Mutations in a nanobody modelled against an Mth938-like domain

The target was an Mth938-like domain-containing protein from Hyphomicrobiales. Its site spanned a helix, neighbouring strands and loops, mixing hydrophobic and charged side chains. All structures and binding effects described here were computed, not measured.

Target sequence: MSHRGSILALPSGIRAITLDNITDIDAALIDLALAEPAGLDILIIGSGAQLTPISLTHKNKLKAAGVGCETMATGAAVRTYNLLTDEGRRAGALLIAVA

Starting nanobody: DVQLVESGGGLVQPGGSLRLSCAYSGSIRILIGMDWYRQAPGKERELVAGIRIGGANYADSTNYADSVKGRFTISRDSAKNTVYLQMNSLKPEDTAVYYCNALAITAEGAGHYWGQGTQVTVSS

Co-folded model of the target and the binder:
């Protein structure tokens, strides 16, 4: 998968998002991912050029909903999302663009 | 660094049984699945059995090559970080090097990892 801005990829579709930084993730974006009609097993977070963790609040919200969460640099996140999708997993990806 | 170590191979007579183990260790955040492959001399490596780890709310799934269904069983023990292949009613055509292959997520992303293999020889 190749892209030029930040994206949220979900089983229901891929959409552009206007985030420059992982710290700009808000509850509404997490709620959108959790509203997936078929459910979501795991959300892969690509935090940009370097690993930057998401807030504990967001991580706990995903965990409470039974959704796994793994954060990594965006390049690794793209490859991980593609592999999980090829394996038939209900995977999502929140990918912060790299400059 | 992900490490897979196979064990349990050996020489056995036709009709016998062996239990292979694949112990996994290292920087695994999530184990997605484990496959057993085998490669006989002069043949291509072939999938024997696979297990995919279920999520919090659903069971694991397993699959088998037609040639081993009913004789081989794949299972796991997450407390021991080990996946097993129980091989019963062994036949000479089961002779091969058996490899485990893990699909796992690490800090570097998802990847496939191979063990070094263990020899199984079925001969009178």
């Amino acid at each position: 998968m190749s892209h030029r801005g930040s994206i949220l990829a979900l089983p229901s579709g891929i959409r552009a998002i206007t985030l420059d930084n992982i710290t700009d993730i808000d509850a509404a974006l997490i709620d959108l991912a959790l509203a997936e009609p078929a459910g979501l097993d795991i959300l892969i977070i690509g935090s940009g050029a370097q690993l930057t963790p998401i807030s504990l609040t967001h991580k706990n919200k995903l965990k409470a909903a039974g959704v796994g969460c793994e954060t990594m640099a965006t390049g690794a996140a793209v490859r991980t999302y593609n592999l999980l999708t090829d394996e038939g997993r209900r995977a999502g990806a929140l990918l912060i663009a790299v400059a | 660094d992900v490490q897979l170590v196979e064990s349990g191979g050996g020489l056995v007579q036709p009709g016998g049984s062996l239990r292979l183990s694949c112990a996994y260790s290292g920087s695994i955040r999530i184990l997605i699945g484990m496959d057993w492959y085998r490669q006989a001399p002069g043949k291509e490596r072939e999938l024997v059995a696979g297990i995919r780890i279920g999520g919090a709310n659903y069971a694991d799934s397993t699959n088998y090559a037609d040639s081993v269904k009913g004789r081989f069983t794949i299972s796991r023990d997450s407390a021991k970080n080990t996946v097993y292949l129980q091989m019963n009613s062994l036949k000479p055509e089961d002779t091969a090097v058996y490899y485990c292959n893990a699909l796992a997520i690490t800090a570097e992303g998802a990847g496939h990892y191979w063990g070094q293999g263990t020899q199984v020889t079925v001969s009178s």

Residues were numbered sequentially along each chain, without an antibody numbering scheme. All mutations were in the binder, and each round was compared with the working design, the best found up to then.

Round 1 combined R52→Y + G109→D. In CDR2, R52 formed a salt bridge with target E87 near the like-charged R89, while G109 in CDR3 grazed target M72, A76 and T80. The pair was predicted to hurt binding severely and was dropped. No reliable complex emerged; losing the salt bridge or crowding the helix could have been responsible.

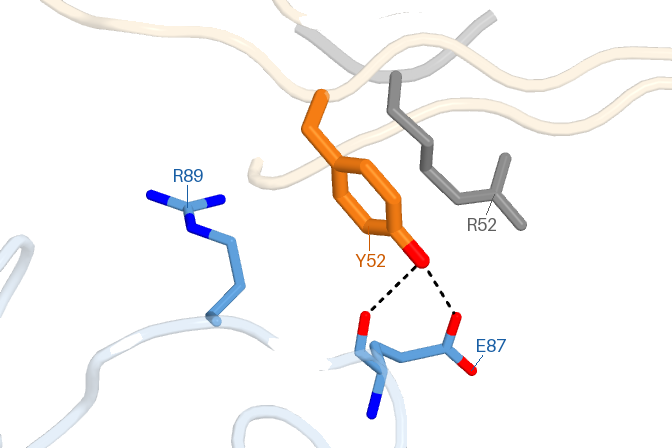
R52→Y beside target E87 and R89, with the old side chain gray, the new one orange and target residues blue. Only one of the repeated predictions is pictured each time, with dashes for its possible hydrogen bonds; only those that persist from model to model count as bonds in the text.

Round 2 tested I30→R in CDR1, where isoleucine lay against target E70. With it, the binder was predicted to bind far more tightly, and this became the working design. Arginine contacted target I42 and took over the E70 salt bridge from binder R29, while binder N57 gained a hydrogen bond to the target A65 backbone. A long chain with a positive tip probably suited this hydrophobic and acidic patch.

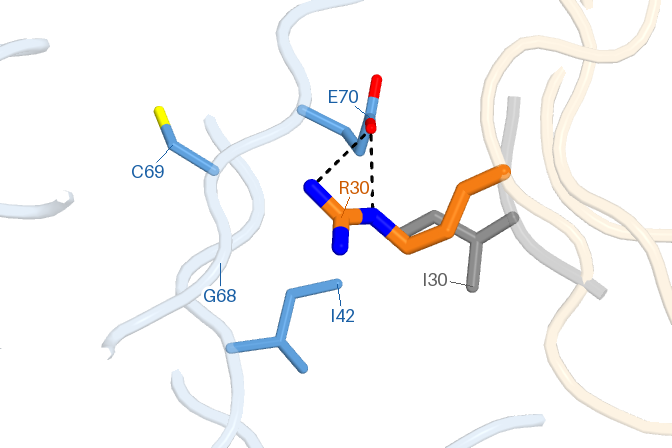
I30→R beside target I42, G68, C69 and E70.

Round 3 tried R30→F + N57→Y, replacing that arginine and the CDR2 asparagine bonded to target A65. The variant was a much weaker predicted binder and was discarded. F30 still contacted target I42 and E70, and Y57 met target G39 and L40, but this packing apparently could not replace the lost polar bonds.

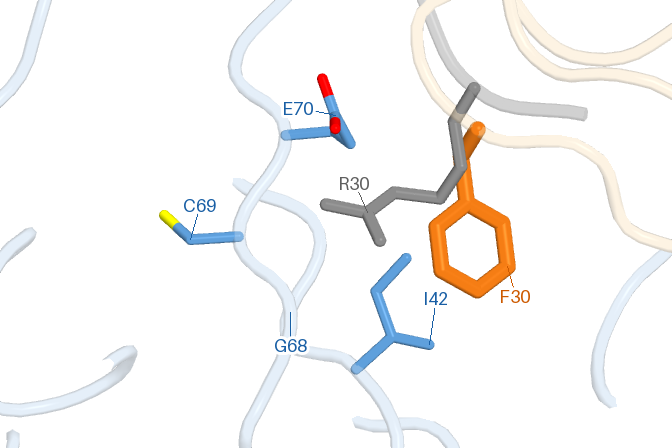
R30→F beside target I42, G68, C69 and E70.

Round 4 shortened a CDR2 residue whose backbone hydrogen-bonded to target R89, through I53→V. The change appeared neutral for predicted binding and was not kept. The bond persisted, as expected of a main-chain contact.

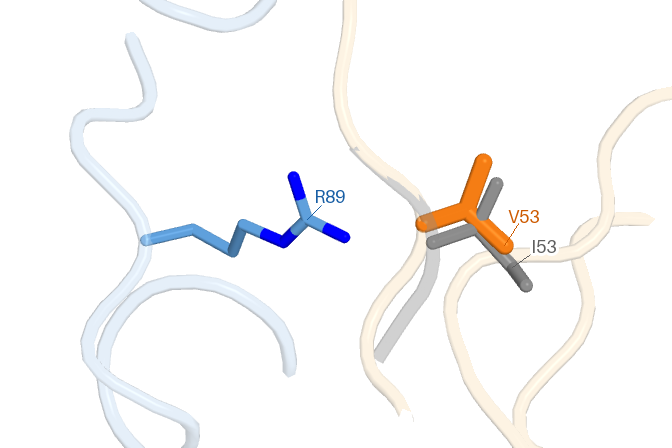
I53→V beside target R89.

Round 5 introduced A104→V at a CDR3 position without steady target contact. Modelled binding became far looser, and alanine stayed. No dependable pose was found, and contacts offered no explanation; the branched side chain may have disturbed the loop.

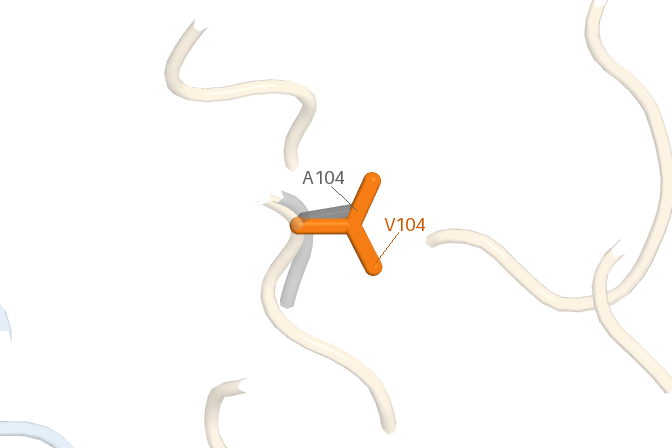
A104→V laid onto the earlier design's pose, with no target residue close enough to draw.

Round 6 paired L103→M + G109→A in CDR3. L103 rested on target L83 and E87, and G109 skimmed the helix. This was a weaker binder in the model and was set aside. M103 retained only E87, while A109 brushed target A76, R79 and T80. Losing hydrophobic contact with L83 was a plausible cause, though neither mutation was tested alone.

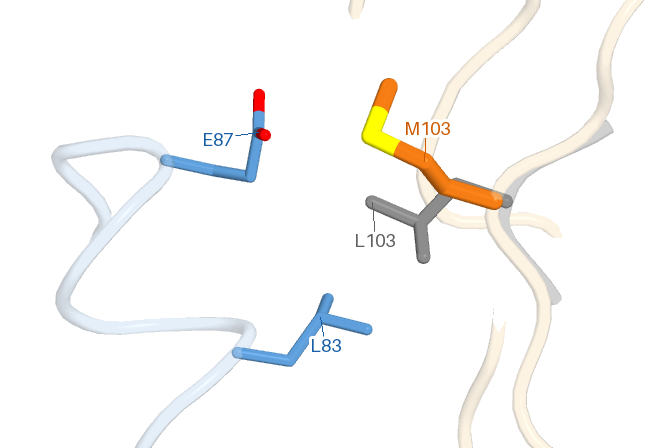
L103→M beside target L83 and E87.

Round 7 examined I32→L in CDR1, where isoleucine touched target L84 and its backbone bonded to target R89. Predicted binding seemed unaffected, and the working design stood. Leucine kept the bond and leaned on R89 instead of L84. Binder R30, Y58 and I105 lost contacts with target I42, R89 and T80, respectively, apparently at little net cost.

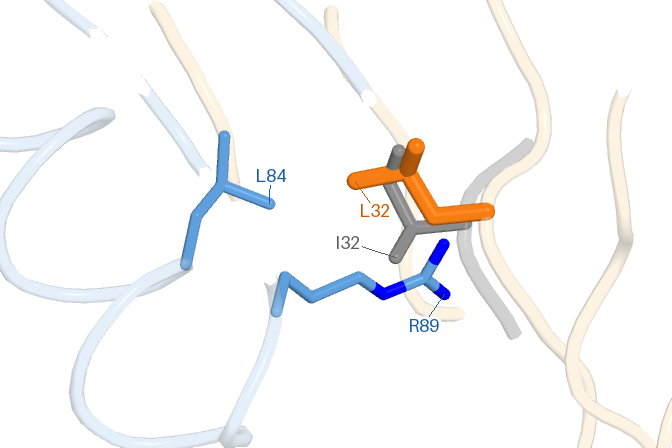
I32→L beside target L84 and R89.

Round 8 combined I32→L + I53→V + G55→I. The first two positions bonded to target R89, and G55 in CDR2 had no steady partner. The binder was predicted to bind about as before, and none was retained. Both backbone bonds and the L84 contact survived. I55 reached target D41 and I42, a gain perhaps offset by lost hydrogen bonds from binder N57 and Y58.

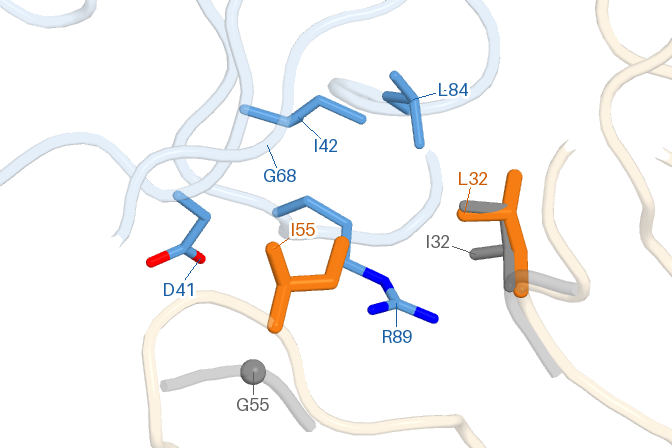
I32→L and G55→I beside target D41, I42, G68, L84 and R89.

Round 9 made G111→D in CDR3, where glycine lightly touched target L83. The result was a far weaker predicted binder, with no credible pose, and was rejected. A carboxylate may have been unwelcome near that leucine and target E87, or the loop may have needed glycine's flexibility.

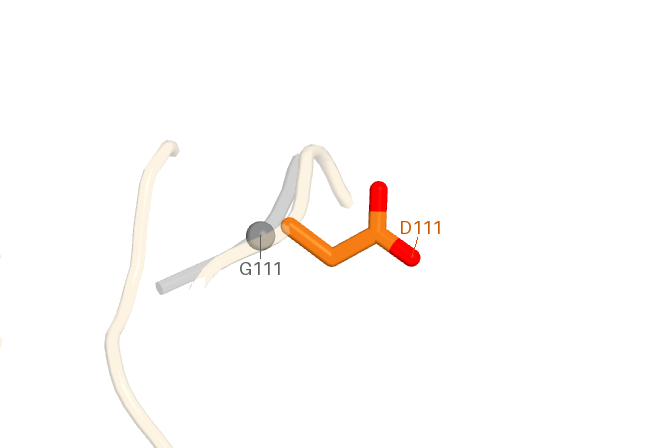
G111→D laid onto the earlier design's pose, with no target residue close enough to draw.

Round 10 joined I32→L + H112→Y. I32 contacted target L84 and R89, while H112 in CDR3 only grazed target E87. The pair was predicted to help binding, and both entered the working design. L32 again leaned on R89, and Y112 lay against target L83 and hydrogen-bonded to E87. Since I32→L alone had been neutral, the gain probably came from tyrosine, whose ring and hydroxyl served both helix residues.

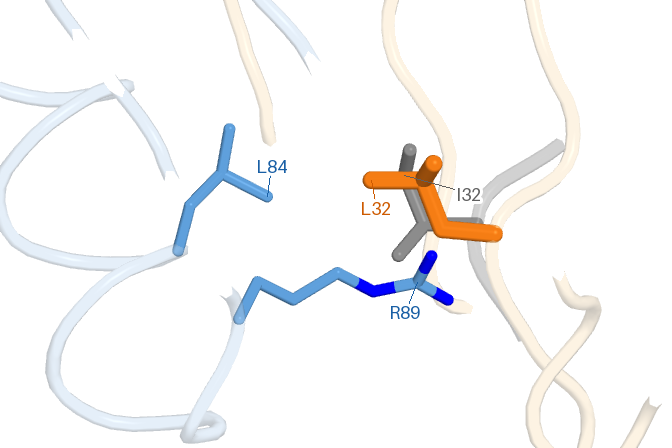
I32→L beside target L84 and R89.

Round 11 tested I53→F + Y58→L + G109→Y. I53 bonded to target R89, Y58 in CDR2 rested on target D41, and G109 lay close to the helix. With these mutations, modelled binding was much looser, and they were abandoned. No trustworthy complex formed. Either new ring might have caused crowding, but the effects could not be separated.

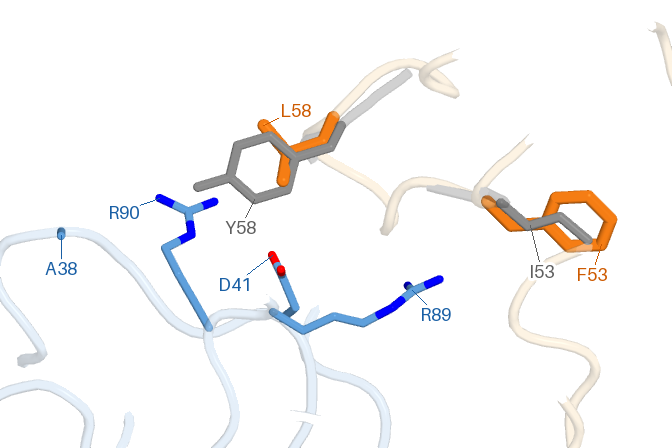
Y58→L and I53→F beside target A38, D41, R89 and R90.

Round 12 isolated G55→I, at a position still lacking a steady partner. The variant was about equally effective in the prediction and was not carried forward. Isoleucine again met target D41 and I42 while binder N57 lost its bond to target A65, suggesting an even trade.

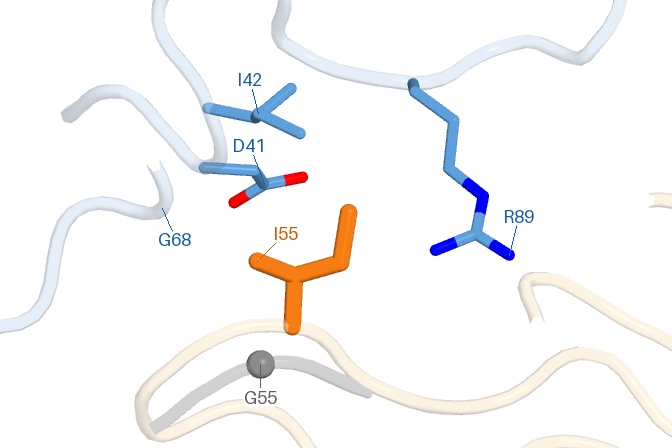
G55→I beside target D41, I42, G68 and R89.

Round 13 applied L32→K + A56→T + I105→F, one in each CDR, at residues then touching target R89, G66 and E70, respectively. The set was predicted to hurt binding badly and was dropped. The pose became uncertain; lysine may have repelled R89, or the larger residues may not have fitted.

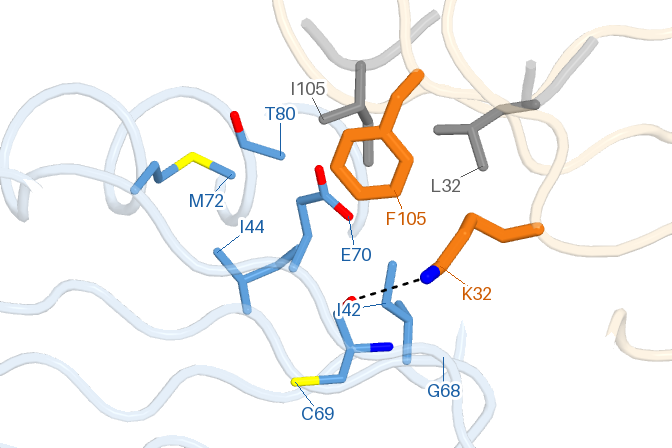
I105→F and L32→K with target I42, E70, M72 and T80 among their neighbours.

Round 14 tried Y58→W + Y112→L, replacing the tyrosines that contacted target D41 and target L83 and E87, respectively. The binder was then expected to bind far more loosely, so both tyrosines stayed. W58 kept the D41 contact and added a hydrogen bond, whereas L112 had no steady partner, making position 112 the likelier cause.

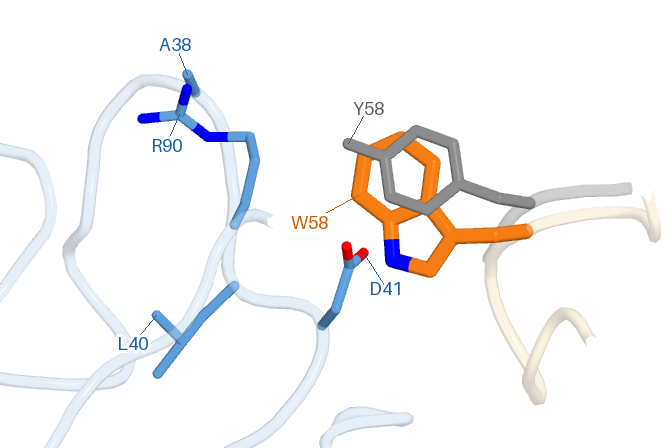
Y58→W beside target A38, L40, D41 and R90.

Round 15 combined N57→Y + A107→E + A110→V. N57 bonded to target A65; in CDR3, A107 grazed target M72, and A110 contacted target T80 and L83, with a backbone bond to T80. This was a much weaker predicted binder and was discarded. E107 and V110 kept those contacts, and Y57 shifted to target G39, L40 and D41. Despite new backbone bonds to D41, binder Y112 lost target L83, hinting at a poorer fit along the helix.

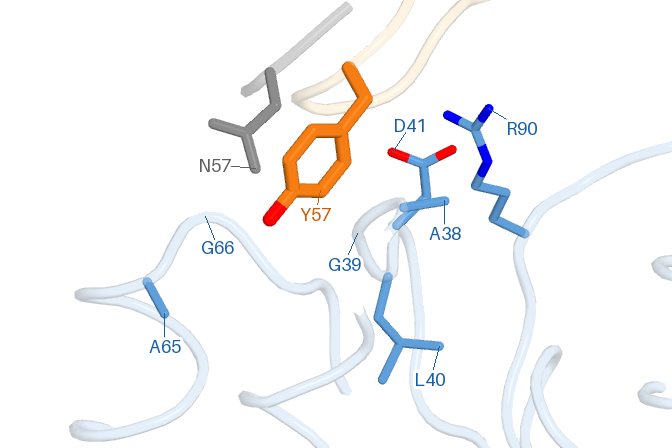
N57→Y with target G39, L40, D41 and A65 among its neighbours.

Round 16 tested Y58→H + A107→W + G111→Y. Y58 rested on target D41, while the two small residues brushed target M72 and L83. The combination seemed to hurt predicted binding and was not kept. W107 reached target L51 and Y111 hydrogen-bonded to target R79, but H58 scarcely met D41, and binder A56 and A110 lost target G66 and L83. The new contacts may have come at the expense of the existing fit.

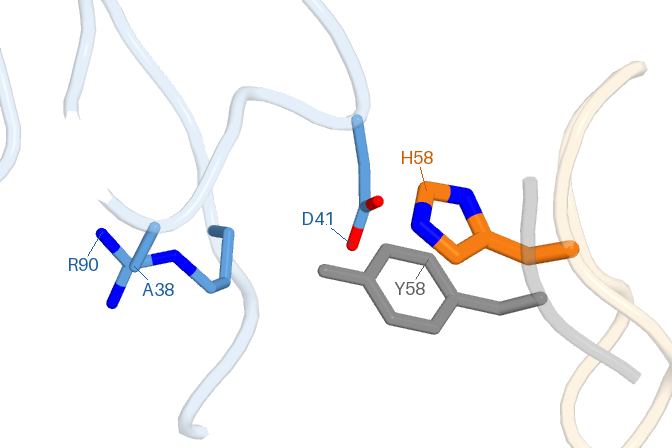
Y58→H beside target A38, D41 and R90.

Round 17 paired R29→S + Y112→W. R29 in CDR1 lay against target E70 and bonded to the target T71 backbone, while Y112 engaged target L83 and E87. Computed binding became far looser, and the pair was rejected. S29 hydrogen-bonded to E70 but lost T71, and W112 only skimmed its partners. Serine was probably too short, and tryptophan lacked tyrosine's hydroxyl; either could have mattered.

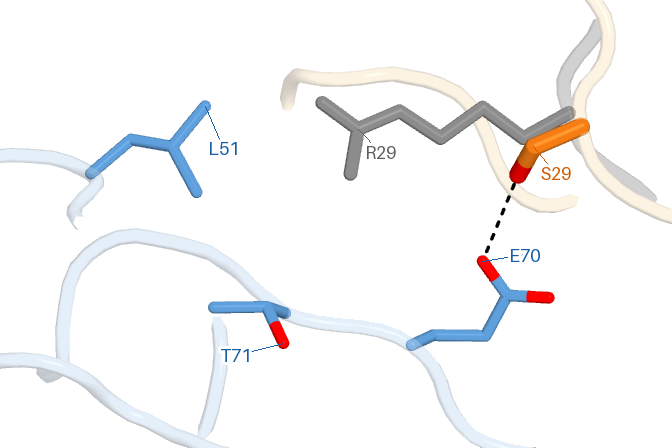
R29→S beside target L51, E70 and T71.

Round 18 combined L31→F + G55→I + Y58→K. Neither L31 in CDR1 nor G55 had steady target contact, and Y58 rested on target D41. The variant was a stronger predicted binder and became the working design. F31 made no steady contact, I55 met target D41 and I42, and K58 formed a salt bridge with D41. Binder R29 and I105 lost packing against target E70, and N57 lost its A65 bond. With G55→I neutral alone, the charge pair was a plausible explanation, but a contribution from F31 could not be excluded.

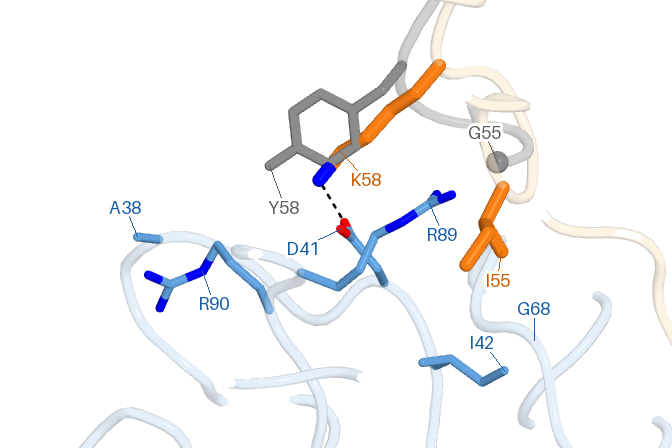
Y58→K and G55→I with target D41, I42, R89 and R90 among their neighbours.

That design was the best overall, carrying I30→R + L31→F + I32→L + G55→I + Y58→K + H112→Y. It had a confidently modelled interface and was predicted to bind far better than the starting nanobody.

Final nanobody: DVQLVESGGGLVQPGGSLRLSCAYSGSIRRFLGMDWYRQAPGKERELVAGIRIGIANKADSTNYADSVKGRFTISRDSAKNTVYLQMNSLKPEDTAVYYCNALAITAEGAGYYWGQGTQVTVSS

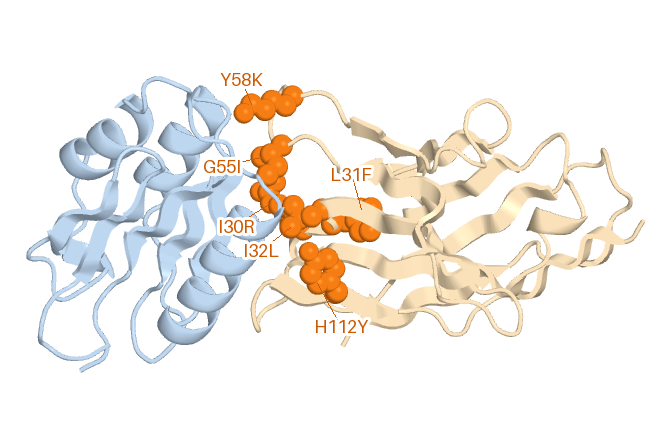
The final complex, with the target pale blue, the binder pale orange and side chains differing from the start as orange spheres.

Overall, the predictions favored long, positive binder side chains facing the target's acids: R30 at E70, the best-isolated gain, with R52 at E87 and K58 at D41. Along the target helix, they favored binder L103, I105 and A110 against T80, L83 and E87, and a tyrosine at 112 able both to pack and to hydrogen-bond. Binder R29 reached the target T71 backbone, while positions 32 and 53 held target R89 through their backbones and tolerated conservative aliphatic swaps.

The predictions argued against valine at binder position 104 and aspartate at 111. Less certainly, because the mutations came in groups, they disfavored enlarging G109, putting tyrosine at 57 or lysine at 32, and replacing the arginines at 29, 30 and 52 or the tyrosine at 112. Added contacts did not reliably improve predicted binding when existing ones were lost.